Mutations in a minibinder against dihydroorotate dehydrogenase

Target, dihydroorotate dehydrogenase from Pseudomonadota: MNDIYKVLTENEWNEACLKGYIDTPLDQEDGFIHFSSARQLALTLQLYFKNEENLVLLQIDTSKLNEEIIFEEVNSKNRKGKFPHLYGKLSVNDVLDRWNIGRGAFKLPNDILATAEKNI

Starting binder, 69 residues: MNDAALILAIIYSSKFADDPNITYKKGAAKFKKELKNNKKIRKYFSESVRKELFSLFLEFFKKAIKRRQ

Computed backbone of the complex, before any changes:
């Protein structure tokens, strides 16, 4: 379970630090906290953050969560596969590690990513 | 820090940690060989960035195999 990540805009992270818990407008609309696994990060960045210059990547300490992470398919053409969801609050204290990342992370070629996932 | 290298290190560390029998030493050797043999990575990343990528892989991989326990 150490492969659970959350991507935020800088504004979303700043708001989270002020209020002590982490959510996004999409999390609020859907009623659960959206995460990505390690292998889903490139897809998340391409689908939801392609226009963002500066982002915050969070690695989540799932051992401290009061609720279980549930892997679910969503009914969306753009979100194939099972994604980690949390039905509950995510505290800023649940963050294991944090990185500031820029637009360069979004430019990984698909053939490099396909090779990385090959021969599992 | 190279952000593309960070993301790729996260992906590879997760992939290699999926093998329940892999050790830190074996995973490090496997990724070192991957970086040597993967022409797409070598074309895309300079030598200095590939060294950073390997270092980042080791950090994430160590955490990934430790958390299995």
């Amino acid at each position: 379970m150490n492969d659970i990540y959350k991507v935020l805009t800088e504004n979303e992270w700043n708001e989270a630090c002020l209020k002590g818990y982490i959510d996004t407008p999409l999390d609020q609309e859907d009623g659960f906290i959206h995460f990505s696994s390690a292998r889903q990060l490139a897809l998340t960045l391409q689908l939801y953050f392609k226009n963002e210059e500066n982002l915050v990547l969070l690695q989540i300490d799932t051992s401290k969560l009061n609720e279980e992470i549930i892997f679910e398919e969503v009914n969306s053409k753009n979100r194939k596969g099972k994604f980690p969801h949390l039905y509950g609050k995510l505290s800023v204290n649940d963050v294991l590690d944090r990185w500031n990342i820029g637009r360069g992370a979004f430019k990984l070629p698909n053939d490099i990513l396909a090779t990385a996932e090959k021969n599992i | 820090m190279n952000d593309a290298a960070l993301i790729l290190a996260i992906i590879y560390s997760s992939k290699f940690a999926d093998d329940p029998n892999i050790t830190y030493k074996k995973g490090a050797a496997k990724f070192k060989k991957e970086l040597k043999n993967n022409k797409k990575i070598r074309k895309y990343f300079s030598e200095s960035v590939r060294k950073e990528l390997f270092s980042l892989f080791l950090e994430f991989f160590k955490k990934a195999i430790k958390r299995r326990q």

The site combined nonpolar target residues, including Trp99, Leu108 and Ile112, with charged ones such as Arg39 and Asp97. The binder engaged it mainly through helix 1, supported by helices 3 and 4. All structures and changes in binding were predictions, not measurements. Each candidate was made from, and compared with, the best binder so far, called the template.

1. Tryptophan in place of Lys15 was combined with histidine in place of Lys63. Lys15 had hydrogen-bonded to the target's Thr115 backbone, while Lys63 had bonded to target Gln59 and formed a salt bridge with Asp97. The modelled interaction got weaker. Trp15 reached target Arg39 and Ala116, but His63 only grazed the surface, so the lost salt bridge may have contributed.

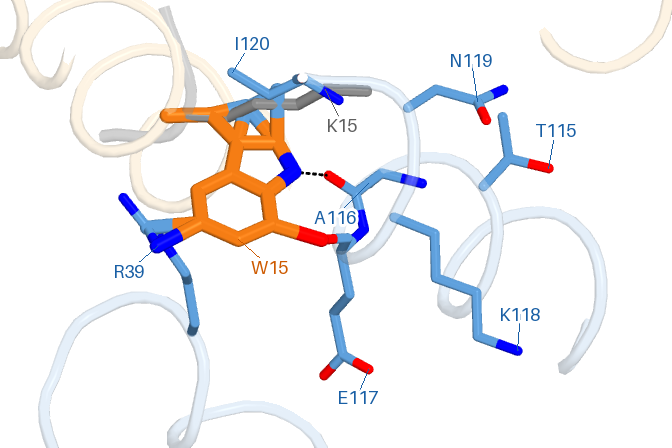
Tryptophan (orange) in place of Lys15 (gray), with target Arg39, Thr115 and Ala116 (blue). In every panel, a dashed line is a polar contact in that particular model; only those that persist from model to model count as bonds in the text.

2. This candidate had tyrosine in place of both Lys63, the partner of target Asp97, and Arg67, which lightly brushed target Met1. Predicted binding became far weaker. Neither tyrosine could be placed reliably, leaving the cause uncertain, although helix 4 had given up positive charge near acidic target residues.

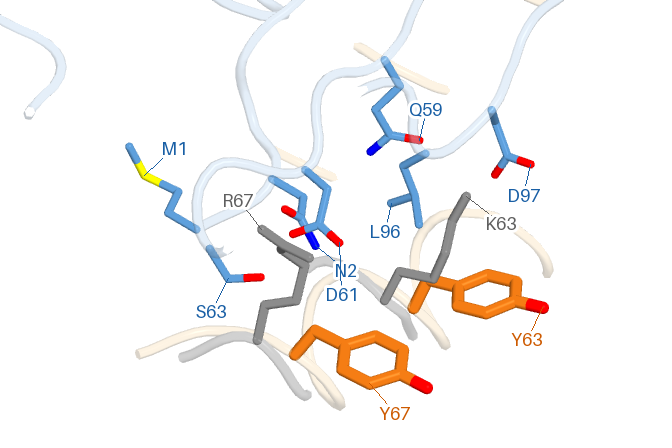
Tyrosines in place of Lys63 and Arg67, with target Met1, Gln59, Asp61 and Asp97.

3. Leucine in place of Lys15 came with isoleucine in place of Phe16. The lysine had touched target Thr115, Glu117 and Ile120; the phenylalanine had no lasting partner. The modelled interaction got stronger, and this candidate became the template. Leu15 lay against target Arg39, Ala116, Glu117 and Ile120, and the binder's Ile16 and Tyr12 also met Ile120. Together the mutations probably improved nonpolar packing around the target's C terminus.

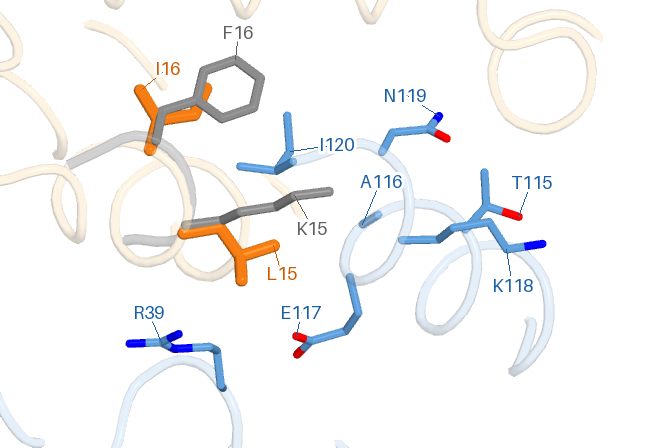
Leucine and isoleucine in place of Lys15 and Phe16, with target Arg39, Ala116 and Ile120.

4. Glutamate stood in place of Ala4, which had skimmed target Gly104, Ala105 and Leu108, and leucine in place of Phe60, which had rested on target Trp99. Computed binding strengthened, and both mutations were kept. Glu4 packed against target Gly104 and Leu108, while Leu60 retained the Trp99 contact. The longer reach at position 4 may have helped, though its effect was not isolated.

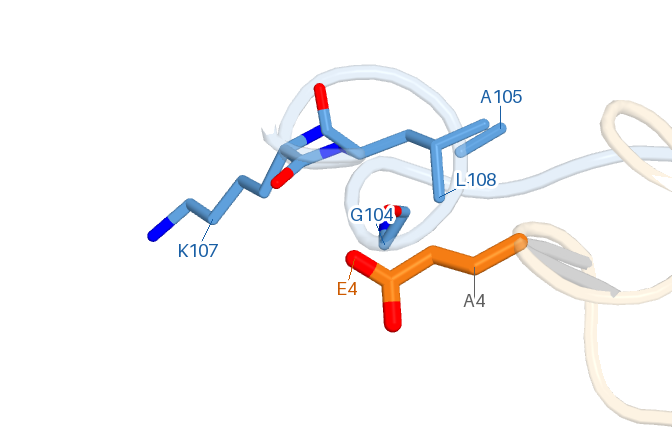
Glutamate in place of Ala4, with target Gly104, Ala105 and Leu108.

5. Phenylalanine in place of Asp3 accompanied methionine in place of Tyr44. The old residues had hydrogen-bonded to the target backbone at Gly102 and Lys107, respectively. The modelled interaction got much weaker. Phe3 touched target Asn100, Ile101 and Gly102, and Met44 touched Pro109, but this packing apparently could not make up for the missing hydrogen bonds.

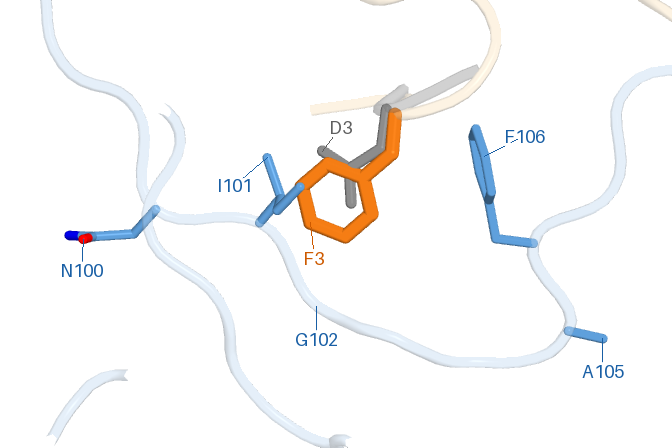
Phenylalanine in place of Asp3, with target Asn100, Ile101 and Gly102.

6. Alanine returned in place of Glu4, which had contacted target Gly104 and Leu108, and lysine in place of Leu15, which had met target Arg39, Ala116, Glu117 and Ile120. The result was a weaker predicted interaction. Ala4 made only glancing contact. Lys15 formed a salt bridge with target Glu117 but sat close to Arg39, where repulsion may have offset that gain.

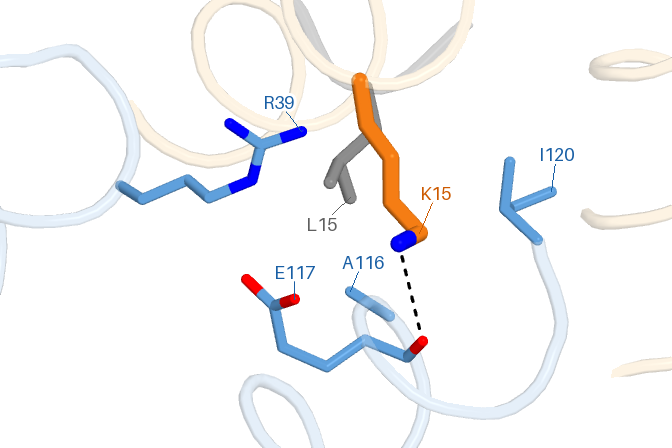
Lysine in place of Leu15, with target Arg39, Glu117 and Ile120.

7. Arginine in place of Tyr12 was paired with lysine in place of Leu15; both old residues had covered target Ala116 and Ile120. Modelled binding weakened sharply. Arg12 bonded to the target backbone at Ala116 and Lys118, and Lys15 to Asn119, which the binder's Glu34 no longer reached. These polar contacts were probably poor compensation for lost packing, especially with Lys15 again near target Arg39.

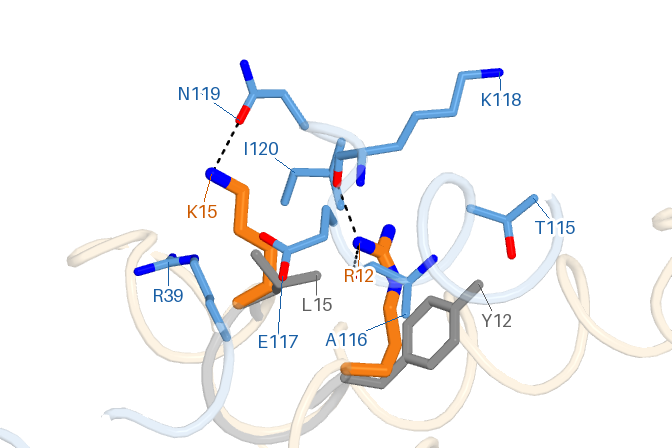
Arginine and lysine in place of Tyr12 and Leu15, with target Arg39, Ala116, Lys118 and Asn119.

8. The mutations were leucine in place of Ala17, which had no stable target contact, and glutamate in place of Lys40, which had lain against target Asp111 and Thr115. The modelled interaction grew stronger, giving a new template. Leu17 remained off the interface, while Glu40 and its neighbor Ile41 reached target Ile112. That packing may have outweighed the like charges of Glu40 and target Asp111, or Leu17 may have acted indirectly.

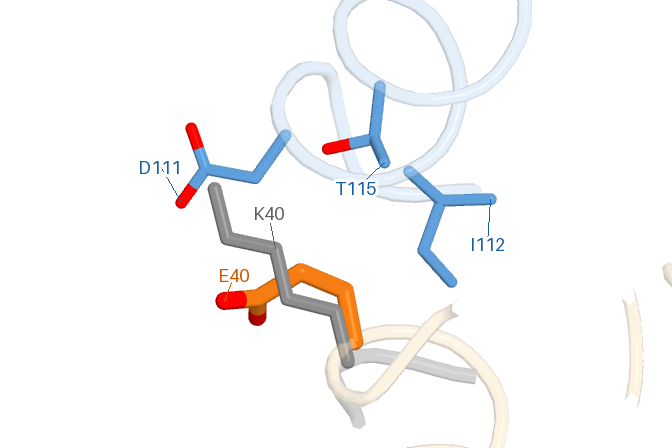
Glutamate in place of Lys40, with target Asp111, Ile112 and Thr115.

9. Alanine in place of Glu4 was combined with leucine in place of Arg68. In this template Glu4 had touched target Gly104, Ala105 and Lys107 and bonded to the Leu108 backbone; Arg68 had scarcely reached target Met1. Predicted binding weakened. Ala4 barely met the target and Leu68 had no steady partner, making the loss at position 4 the likelier cause.

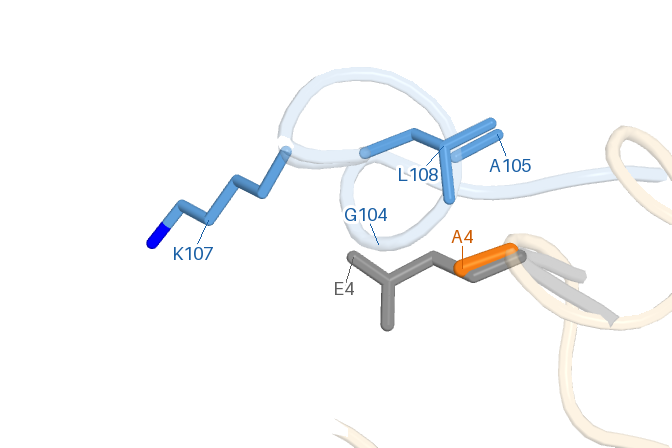
Alanine in place of Glu4, with target Gly104, Lys107 and Leu108.

10. This candidate carried aspartate in place of Glu4, the partner of the target's Leu108 backbone, and leucine in place of Glu40, which had adjoined target Asp111 and Ile112. The modelled interaction was essentially unchanged, and the template stayed. Asp4 touched Leu108 without the hydrogen bond, while Leu40 kept both neighbors without the repulsion. A loss and a gain may have cancelled.

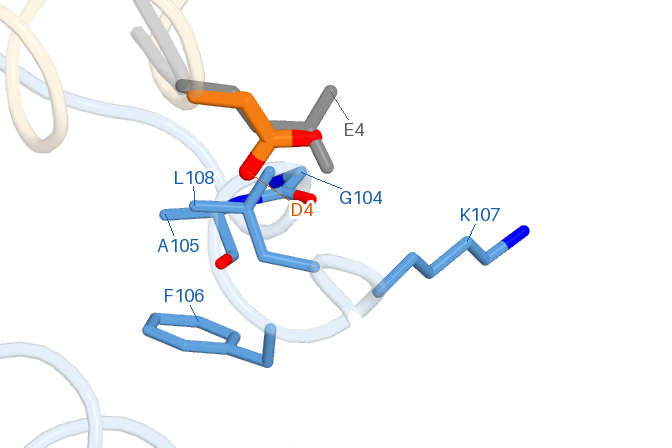
Aspartate in place of Glu4, with target Gly104, Lys107 and Leu108.

11. Histidine in place of Leu6 came with glycine in place of Glu34. Leu6 had rested on target Trp99, and Glu34 had bonded to target Asn119 and touched Ile120. The computed interaction got far weaker. His6 still met Trp99 and added a hydrogen bond, but Gly34 held no contact. Lost contacts, a more flexible helix 2 and added polarity beside Trp99 were all plausible causes.

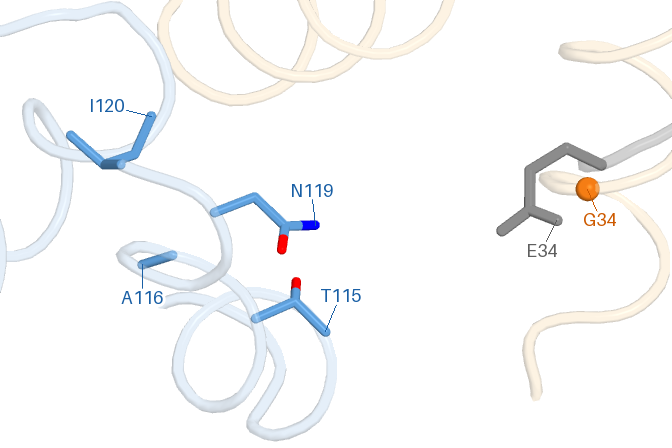
Glycine in place of Glu34, with target Asn119 and Ile120.

12. Histidine stood in place of Glu34, the partner of target Asn119 and Ile120, and tyrosine in place of Asn38, which had touched target Thr115. Predicted binding held about level, and neither mutation was kept. His34 retained only Ile120, whereas Tyr38 spanned target Ile112 and Thr115. The ring's extra packing perhaps balanced losses at binder positions 34 and 40.

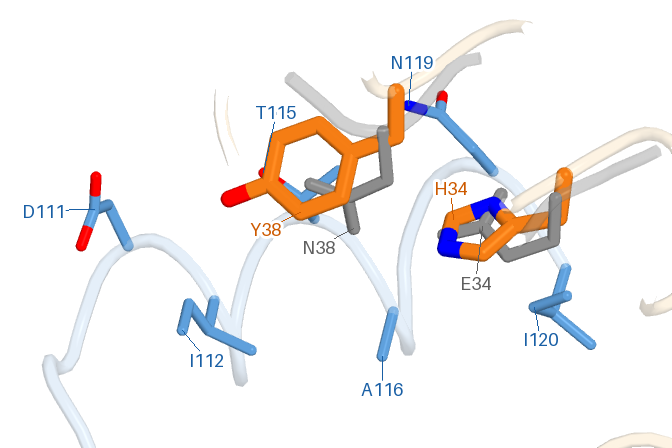
Histidine and tyrosine in place of Glu34 and Asn38, with target Ile112, Thr115, Asn119 and Ile120.

13. Valine in place of Asn38, a loop residue against target Thr115, was paired with glutamate in place of Arg68, which had grazed target Met1. A much weaker modelled interaction followed. Glu68 remained marginal, Val38 lost the Thr115 contact, and the binder's Tyr12 and Ile16 left target Ile120. Branched valine may have suited the loop poorly, although the local contacts did not explain so large an effect.

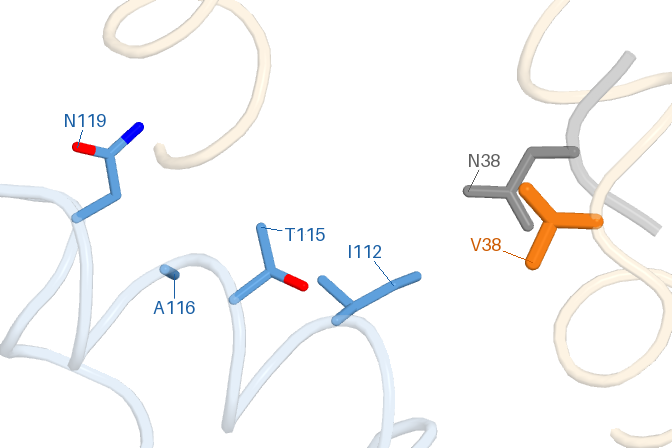
Valine in place of Asn38, with target Ile112 and Thr115.

14. Isoleucine in place of Leu6 accompanied tyrosine in place of Leu15. The first leucine had contacted target Trp99, and the second Arg39, Ala116 and Ile120. The modelled interaction got weaker. All these contacts persisted and Tyr15 added target Glu117, so the cause was unclear; side-chain shape may have mattered at either position.

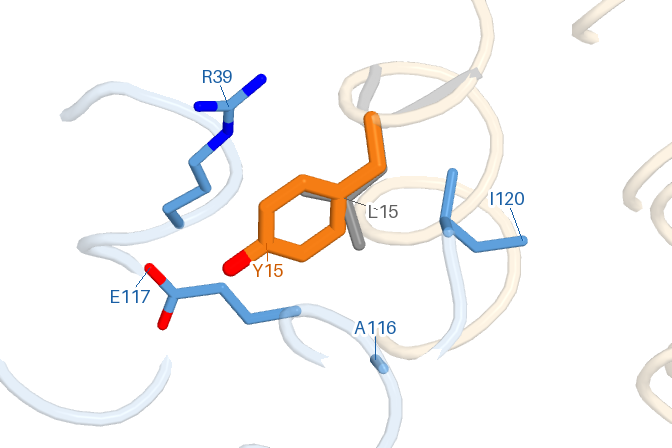
Tyrosine in place of Leu15, with target Arg39, Ala116, Glu117 and Ile120.

15. This candidate had methionine in place of Tyr44 and isoleucine in place of Arg67. Tyr44 had bonded to the target's Lys107 backbone, and Arg67 by now formed salt bridges with target Asp3 and Asp61. Computed binding weakened. The binder shifted, with Met44 against target Lys107, Leu108 and Pro109, and Ile67 against target Asn2. The lost polar links had probably helped hold it in position.

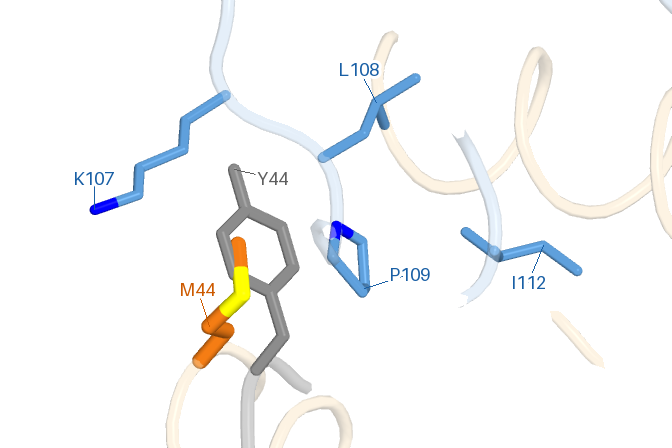
Methionine in place of Tyr44, with target Lys107, Pro109 and Ile112.

16. Isoleucine in place of Asp3 was combined with tryptophan in place of Ile10. The binder's Asp3 had bonded to the target's Gly102 backbone, and Ile10 had sat against target Tyr5 and Ala38. The modelled interaction became far weaker. Both new residues hardly reached the target, and the binder moved, losing contacts with target Trp99, Ile112 and Ala116. Excess bulk at position 10 and the missing hydrogen bond may both have contributed.

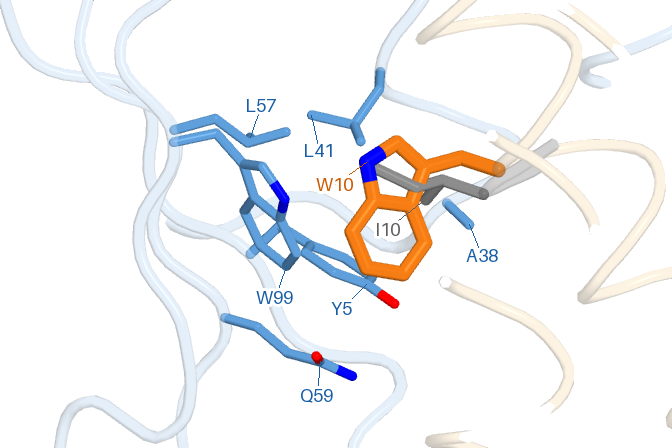
Tryptophan in place of Ile10, with target Tyr5, Ala38 and Leu41.

Candidate 8 was the best overall, carrying Glu4, Leu15, Ile16, Leu17, Glu40 and Leu60. Its interface was predicted with confidence, and its modelled interaction was far stronger than that of the starting binder.

Final binder: MNDEALILAIIYSSLILDDPNITYKKGAAKFKKELKNNKEIRKYFSESVRKELFSLFLELFKKAIKRRQ

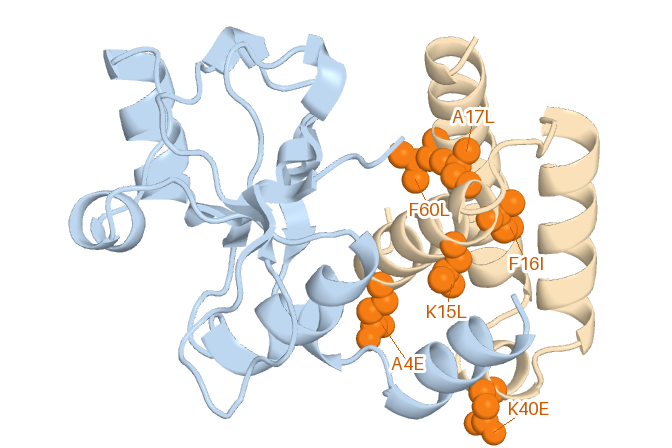
The final complex, with the target pale blue, the binder pale orange and side chains that differ from the start as orange spheres.

Because mutations came in pairs, preferences at single positions remained inferences. The predictions favored a largely nonpolar face on helix 1: Leu6 on target Trp99, joined by Leu60 from helix 4; Ile7 and Leu8 on target Leu108; Ile10 against target Tyr5 and Ala38; and Tyr12, Leu15 and Ile16 around target Ile120. They also favored hydrogen bonds to the target backbone from the binder's Asp3, Glu4 and Tyr44, and positive side chains at 63 and 67 facing target aspartates. The best binder also kept Asp18 paired with target Arg39. Binder positions 34, 38 and 40 accepted some variety where contact with the target's C-terminal region survived.

The predictions disfavored candidates with lysine or an aromatic ring at binder position 15, arginine at 12, tryptophan at 10, alanine at 4, histidine or isoleucine at 6, glycine at 34 or valine at 38, as well as those that gave up the polar links at 3, 44, 63 or 67.